A binder to this site on acyl carrier protein from Pseudomonadota must cover a surface of helices and loops where acidic side chains lie among small nonpolar ones. Burying the nonpolar groups pays, but stripping water from the neighboring carboxylates is costly unless they find new partners.

Target sequence: MMTVSNEAIAQAIAARFNIEESRIVPDASLEDLGFDSLSQVDLAQLLRKKLGVQISDAQLSEVATVGDVLALANGKA

Starting antibody Fv: VH: QVQLQQSGPELEKPGASVKISCKASGYTFTRYYMNWVKQSHGKSLEWIGLIIAKNGDTSYNQKFRGKATLTVDKSSSTAYMDLLSLTSEDSAVYFCARSSKYDRLLDYWGSGTPVTVSS VL: DIELTQSPAIMSASPGEKVTMTCSASSSVKYLHWYQQKSGTSPKRWIYDPSWKFSGVPGRFSGSGSGNSYSLTISSVEAEDDATYYCQQWRDNIITFGSGTKVEIK

The predicted pose of the binder on its target:
């Protein structure tokens, strides 16, 4: 399994969802960033396909913050 | 804006119990965990435990099992901690602090509730 | 249980000095976060494991480390840095804090 940097994950999210990169910080709420159940599915696809991260839909349903996404993406969940 | 508003200072006698509250606002209460942390007289921080706001499940530091009981009221977005059988060693400032599931960052903290147990 | 040992417990520095504090874990940790606490206030999130500074944290702060050895450096201290800094680990449903490093600015 390849480790992905926090910065690379943040940049990929910013680019994919058209969010200003400075807003993608660990304590940022996904809800406040505008994520809903559909965009979280898109997030799962981004992590799996672009970054090679093994994450289940069940795991992603439990995230609240960018930090949660970082934890899942880096196998630290 | 995320805020955690804690109940005011407590002065109690040994053997008494106290219930401390932490009212959350500015976020969806049920999406996060609420942690409680003890700080004894300007000393290090001790994690007491957490409660999952969504379902009420708890996880405790073994040191505090039987001493602390954590509960939530989802309708008022309020977390509670009961401290039982108080002794002078329980005199401290008690914080609530919010975290998410996977990184356990304590991102927002309450102002703290001082508890003084008279000897 | 994982123990976090912070060194030094207390340090004094003059404005402009470089300071470094360490946080050593008894075994590898999953996350190591840092908090700043000023006298009479609540702790405040400061550095996300191991080096990501939160909004409002001055550029002079830097974190580093992995496994069981971490450090926090202030490249040129300022009066507002007078505070106690705590490391916090998370692993196996257990959160532990270090004993803190109190930085006193002269």
């Amino acid at each position: 399994m390849m480790t992905v940097s926090n910065e690379a994950i943040a940049q990929a999210i910013a680019a994919r969802f058209n969010i200003e990169e400075s807003r993608i910080v660990p304590d940022a709420s996904l809800e406040d960033l505008g994520f809903d159940s559909l965009s979280q599915v898109d997030l799962a696809q981004l992590l799996r396909k672009k970054l090679g991260v093994q994450i289940s839909d069940a795991q992603l349903s439990e995230v609240a913050t960018v930090g949660d996404v970082l934890a899942l993406a880096n196998g630290k969940a | 804006q995320v805020q955690l508003q804690q109940s005011g200072p407590e002065l109690e006698k040994p053997g008494a119990s106290v219930k401390i509250s932490c009212k959350a606002s500015g976020y969806t209460f049920t999406r996060y965990y609420m942690n409680w942390v003890k700080q004894s007289h300007g000393k290090s921080l001790e994690w007491i435990g957490l409660i999952i706001a969504k379902n009420g499940d708890t996880s405790y530091n073994q040191k505090f099992r039987g001493k602390a009981t954590l509960t939530v009221d989802k309708s008022s977005s309020t977390a509670y901690m009961d401290l039982l059988s108080l002794t002078s060693e329980d005199s401290a400032v008690y914080f609530c602090a919010r975290s998410s599931k996977y990184d356990r960052l304590l991102d927002y903290w309450g102002s703290g509730t001082p508890v003084t147990v008279s000897s | 249980d994982i123990e976090l040992t912070q060194s030094p417990a207390i340090m004094s520095a003059s404005p402009g000095e470089k300071v470094t504090m360490t946080c050593s874990a008894s075994s590898s940790v999953k996350y190591l976060h840092w908090y700043q606490q000023k006298s009479g206030t609540s702790p405040k999130r400061w550095i996300y494991d191991p080096s990501w500074k939160f909004s409002g944290v001055p550029g002079r702060f830097s974190g580093s480390g992995s496994g069981n050895s971490y450090s926090l450096t202030i490249s040129s201290v300022e009066a507002e840095d007078d505070a106690t800094y705590y490391c916090q680990q998370w692993r196996d449903n257990i959160i532990t804090f270090g004993s803190g490093t109190k930085v006193e600015i002269k």

Binder residues are labeled HC (heavy chain) or LC (light chain), and unlabeled residues belong to the target. Numbering is sequential along each chain and follows no antibody scheme. All structures and binding outcomes are computational estimates, and none has been measured. Each variant is compared with the parent sequence, the best design so far, which changes only where stated.

The first replacement is HC R31S in CDR-H1, where arginine hydrogen-bonds to the V63 backbone. It is predicted to be tolerated. Serine loses that bond and only grazes A64, suggesting that the bond contributes little.

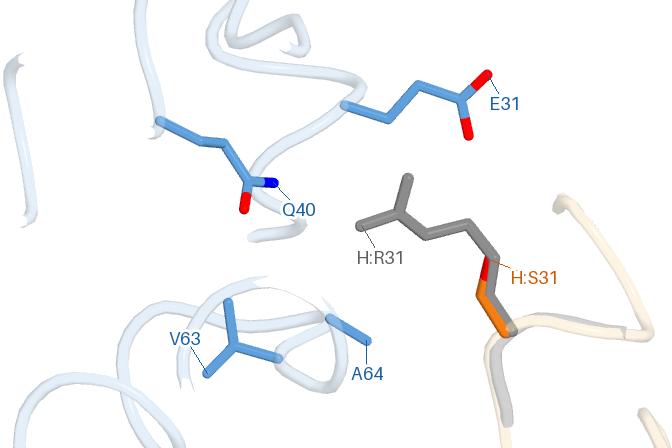
HC R31S near E31, V63 and A64, with the old side chain gray, the new one orange and target residues blue. The close-ups each come from a single predicted structure, whose polar contacts are dashed; the description keeps to bonds found in a majority of the models.

HC S100N, in CDR-H3, replaces a serine that hydrogen-bonds to D68. The variant is computed to be unfavorable. Asparagine keeps the bond, but CDR-H1 loses contacts with E31, A64 and T65 while the LC gains others with E7, D27 and V66. The larger side chain may shift the whole Fv.

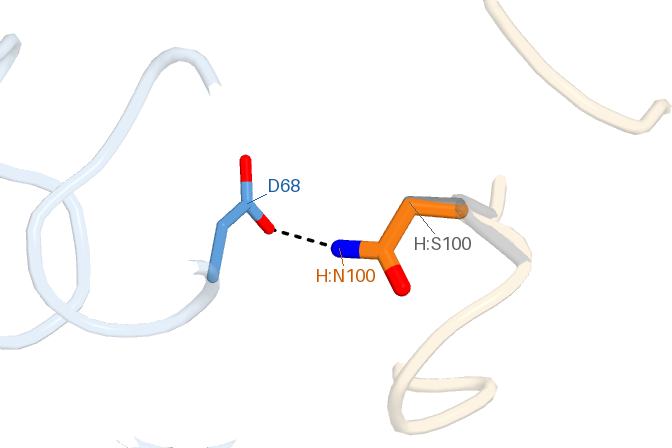
HC S100N beside D68, with the parent laid onto the new pose.

HC K101 rests against E62 and bonds to D68 through its backbone. HC K101V is expected to leave affinity about the same. Valine gives up E62 but retains the backbone bond, which may be enough in this parent.

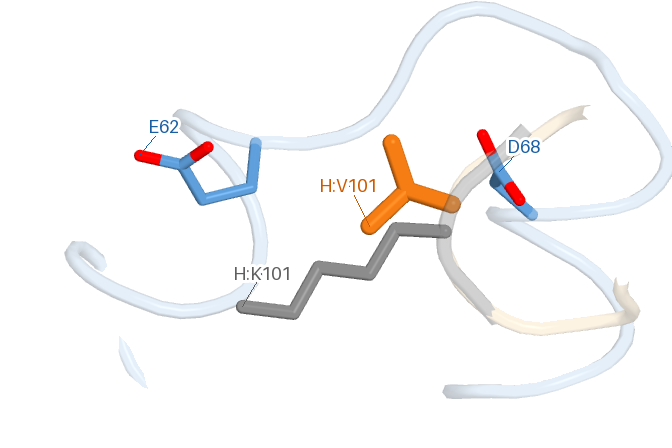
HC K101V with E62 and D68.

HC R31Y exchanges the arginine bonded to the V63 backbone for an aromatic residue. The change is computed to be neutral. Tyrosine merely brushes E31 and A64, consistent with a peripheral position.

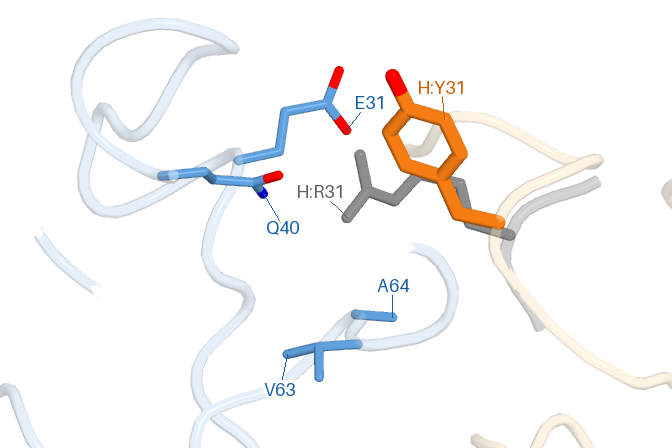
HC R31Y near E31, V63 and A64.

In the framework, LC Y48 lies against P26 and G67 and hydrogen-bonds to the G67 backbone. LC Y48M is predicted to diminish binding. The variant cannot be placed reliably on the target, plausibly because methionine offers neither a flat ring nor a hydroxyl.

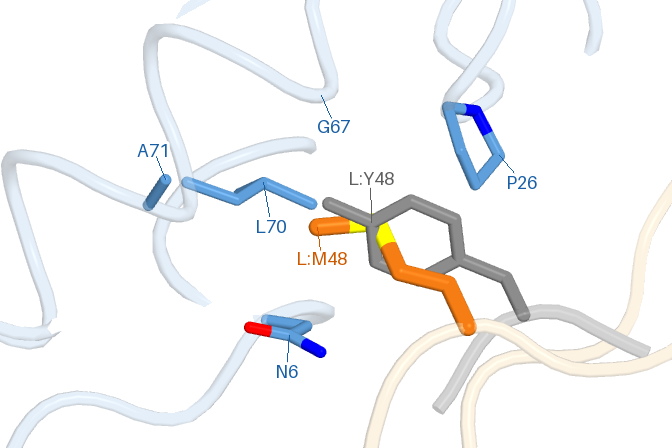
LC Y48M with P26, G67 and L70.

LC Y31E, in CDR-L1, replaces a tyrosine that touches A71 and K76. It is expected to hurt binding. No dependable bound structure emerges, but burying a carboxylate beside A71 may cost more than any attraction to K76 repays.

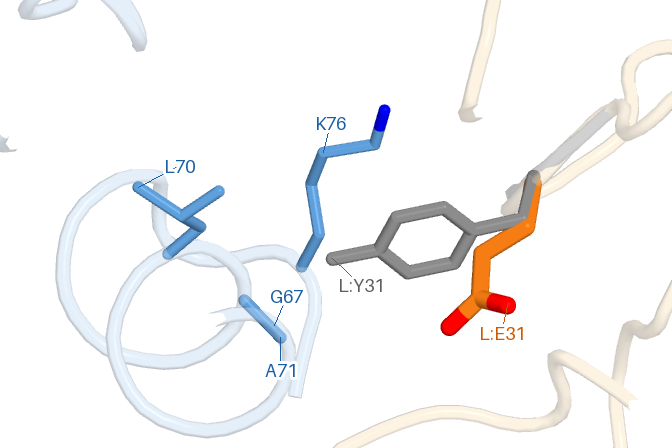
LC Y31E near A71 and K76, with the variant laid onto the parent's pose.

HC D103 contacts G67 and sits close to the likewise negative D68. HC D103S is predicted to be advantageous and enters the parent sequence. Serine stays against G67, and its backbone now hydrogen-bonds to D68. Removing the charge probably relieves repulsion and lets CDR-H3 settle around the target carboxylate.

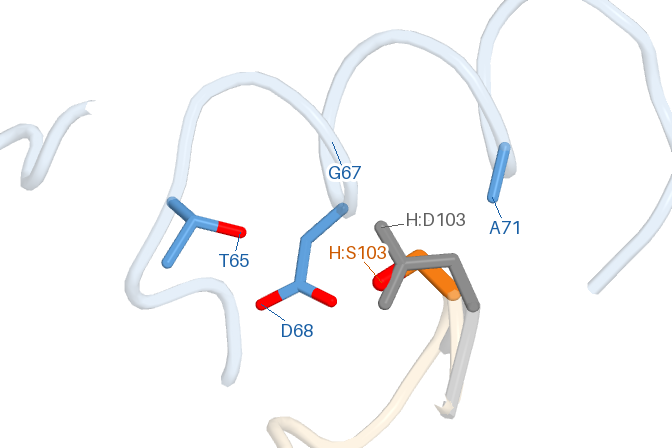
HC D103S with G67 and D68.

HC Y102S shortens a tyrosine that contacts Q59, E62, V63, D68, L72 and A77, bonding to the Q59 backbone through its hydroxyl and to D68 through its own backbone. The replacement is predicted to be severely damaging. The modelled complex becomes uncertain, presumably because serine cannot fill the space the ring occupies.

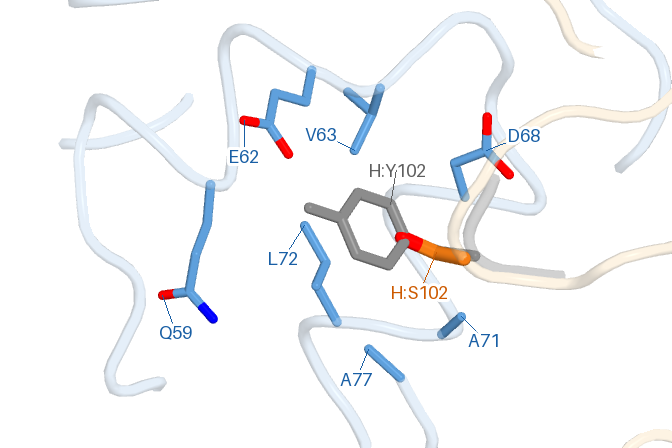
HC Y102S among Q59, E62, V63, D68, L72 and A77.

In the current parent sequence, HC S100 hydrogen-bonds to both T65 and D68. HC S100Y is expected to reduce affinity sharply. No convincing binding geometry is found, and the likely cause is a ring too large for this position.

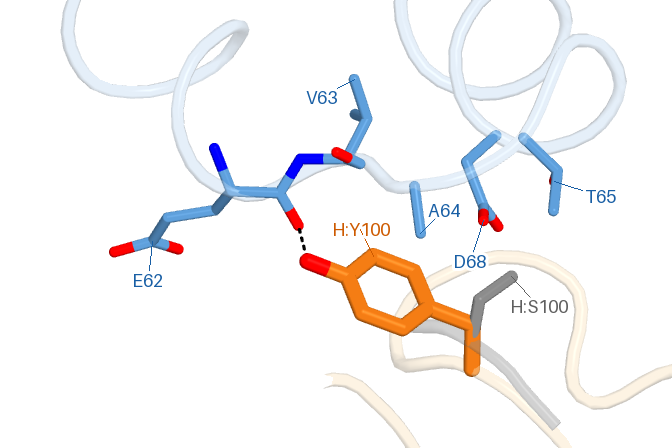
HC S100Y near A64, T65 and D68.

HC S100G removes the same serine side chain from beside T65 and D68. This is computed to be unfavorable. Glycine scarcely reaches D68, and a regained backbone bond from HC K101 to D68 does not compensate. Small size alone seems insufficient without the hydroxyl, and glycine may also loosen the loop.

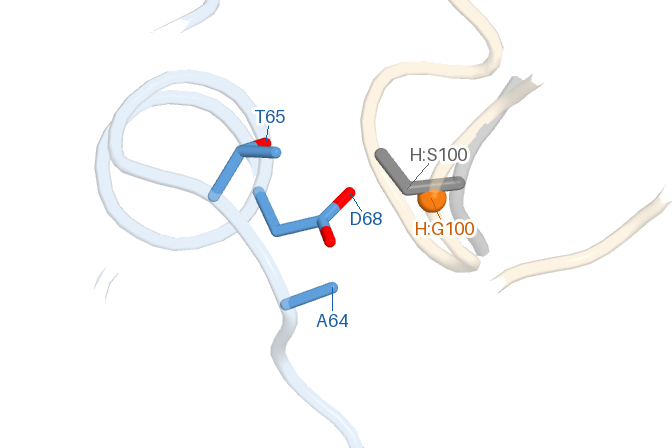
HC S100G with A64, T65 and D68.

HC Y32 covers A64 and T65, and HC Y32W enlarges its ring. The variant is predicted to diminish binding. Tryptophan keeps both contacts and adds S29, but packing is lost between HC S103 and G67, LC Y48 and L70, and LC F54 and P26. The extra bulk may lever other parts of the interface away.

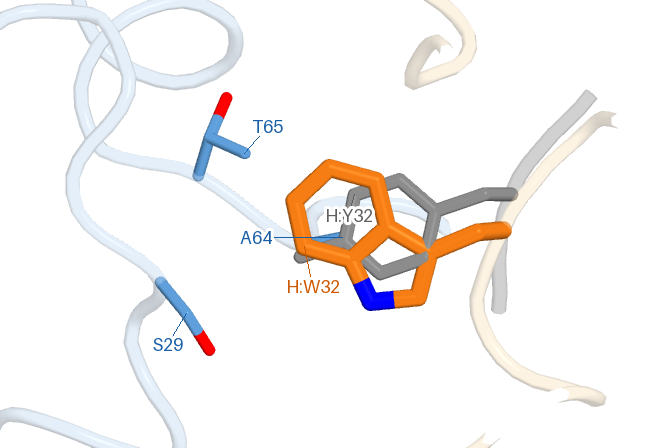
HC Y32W with S29, A64 and T65.

LC F54Q, in CDR-L2, puts an amide in place of a ring lying over P26 and D27. It is expected to reduce affinity. Glutamine retains only P26, and although HC R31 gains contact with A64, the broad aromatic face appears to suit this target loop better.

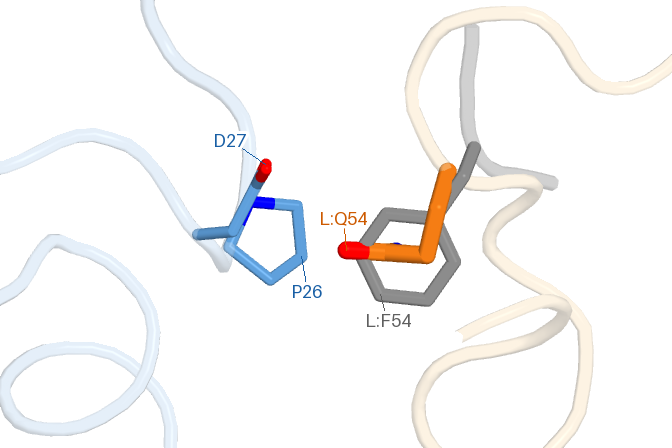
LC F54Q beside P26 and D27.

HC K101N replaces a lysine that, in this parent, both touches E62 and forms a salt bridge with it. The result is computed to be highly unfavorable. Asparagine hydrogen-bonds to E62 and, through its backbone, to D68, but HC S100 loses its bond to T65 and HC Y102 its packing against Q59. The missing salt bridge and disturbed neighbors may both matter. Valine was tolerated in an earlier parent that lacked this bridge, so a general need for positive charge is not established.

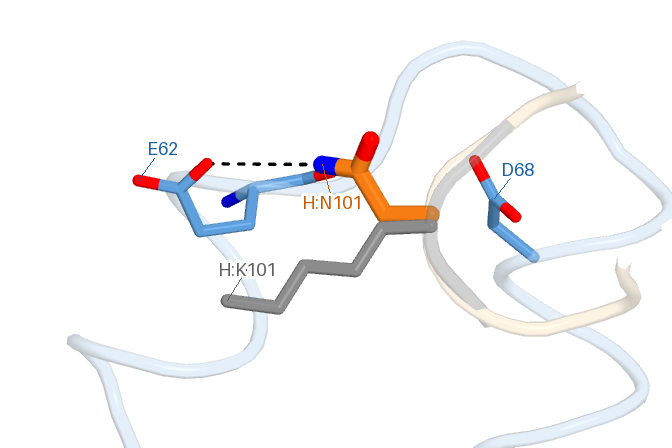
HC K101N with E62 and D68.

LC Y31L swaps the tyrosine against A71 and K76 for an aliphatic residue. It is predicted to boost binding greatly and joins HC D103S in the parent sequence. Leucine keeps only the K76 contact, while LC W90 in CDR-L3 now reaches A77. A smaller side chain that, unlike glutamate, remains nonpolar may let the LC seat more closely, although the contacts do not fully explain so large a gain.

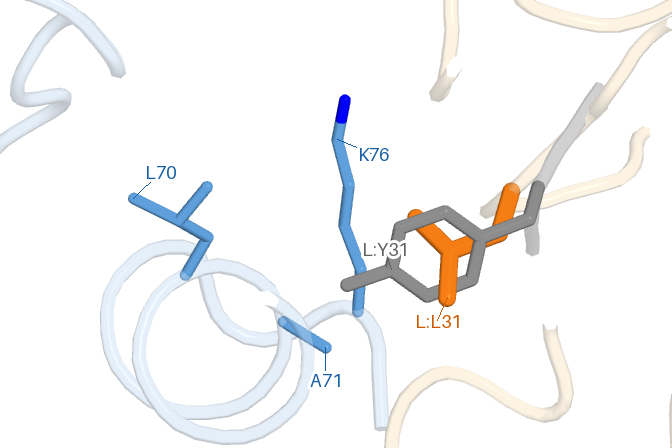
LC Y31L with L70, A71 and K76.

HC Y102K places a positive charge where tyrosine bonds to Q59 and D68 and also nestles against E62, V63, L72 and A77. The replacement is expected to hurt binding badly. Lysine keeps the backbone bond to D68 and still touches D68, L72 and A77, but it loses Q59, E62 and V63, and LC W90 leaves A77. Charge apparently cannot substitute for the ring and hydroxyl, even with a new salt bridge from HC R31 to E31.

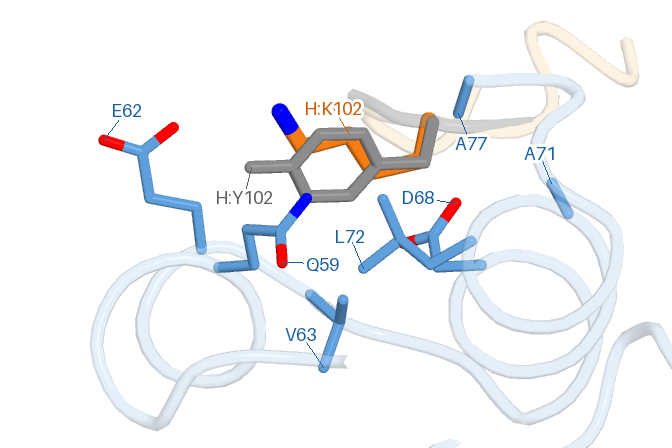
HC Y102K among Q59, E62, V63, D68, L72 and A77.

LC K30 leans against the target's K76. LC K30S is predicted to be tolerated, with no clear gain. Serine maintains the contact and bonds to the K76 backbone, while CDR-L2 picks up contacts with N6 and A10. These additions seem to be worth little.

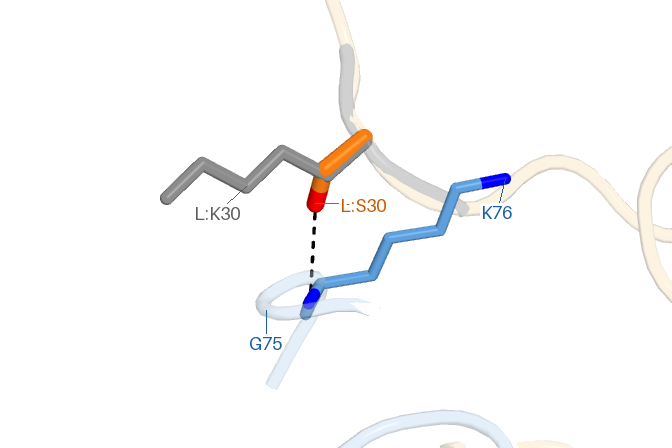
LC K30S beside G75 and K76.

HC S100I introduces a branched nonpolar side chain where serine hydrogen-bonds to D68. It is computed to be strongly unfavorable. No trustworthy arrangement of the complex results, probably because isoleucine both crowds the site and deprives the carboxylate of a partner.

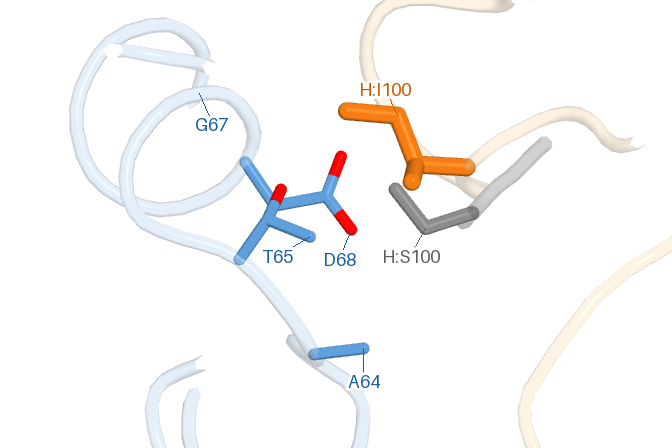
HC S100I near T65, G67 and D68.

LC K30N exchanges the lysine touching K76 for a short amide. Predicted binding is essentially unchanged. Asparagine makes only glancing contact with K76, and CDR-L2 gains contacts with N6, E7 and A10. As with serine, the identity of this side chain appears unimportant.

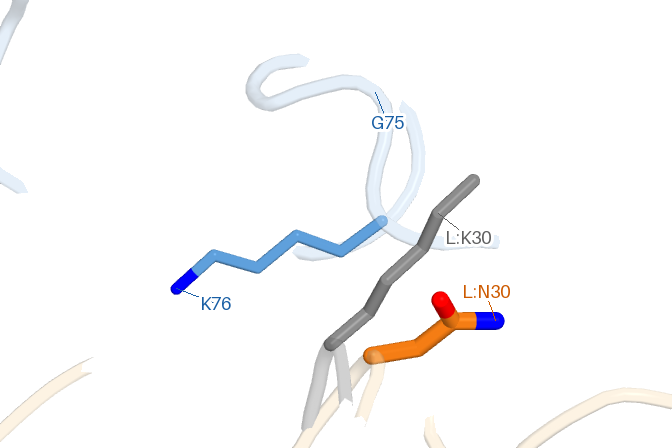
LC K30N beside G75 and K76.

The best design overall carries HC D103S and LC Y31L. Together they are expected to enhance affinity greatly over the starting Fv, and the interface is modelled with confidence.

Final sequence: VH: QVQLQQSGPELEKPGASVKISCKASGYTFTRYYMNWVKQSHGKSLEWIGLIIAKNGDTSYNQKFRGKATLTVDKSSSTAYMDLLSLTSEDSAVYFCARSSKYSRLLDYWGSGTPVTVSS VL: DIELTQSPAIMSASPGEKVTMTCSASSSVKLLHWYQQKSGTSPKRWIYDPSWKFSGVPGRFSGSGSGNSYSLTISSVEAEDDATYYCQQWRDNIITFGSGTKVEIK

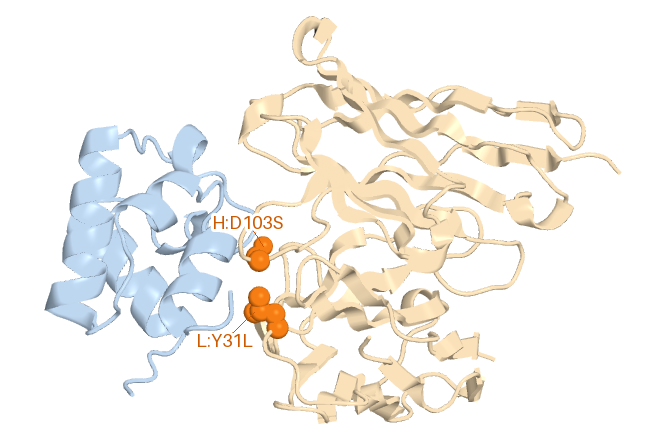
The final complex, with the target pale blue, the binder pale orange and the HC D103S and LC Y31L side chains as orange spheres.

The predictions favor a binder whose CDR-H3 surrounds D68 with hydrogen-bond donors and keeps negative charge away from it. HC 100 does best as serine, which combines small size with a hydroxyl, and HC 103 prefers neutral serine to aspartate. HC 102 calls for tyrosine, whose ring and hydroxyl span the surface from Q59 to L72 and A77. Lysine is the safest choice at HC 101, beside E62.

Around this center, the predictions favor tyrosine at HC 32 over A64 and T65, aromatic rings at LC 48 and LC 54 around P26, and a medium-sized nonpolar residue such as leucine at LC 31, against K76. HC 31 and LC 30 accept the alternatives tried. The changes to avoid are acidic residues at HC 103 or LC 31, extra bulk at HC 100 or HC 32, glycine at HC 100, asparagine at HC 101, and loss of the rings at HC 102, LC 48 or LC 54.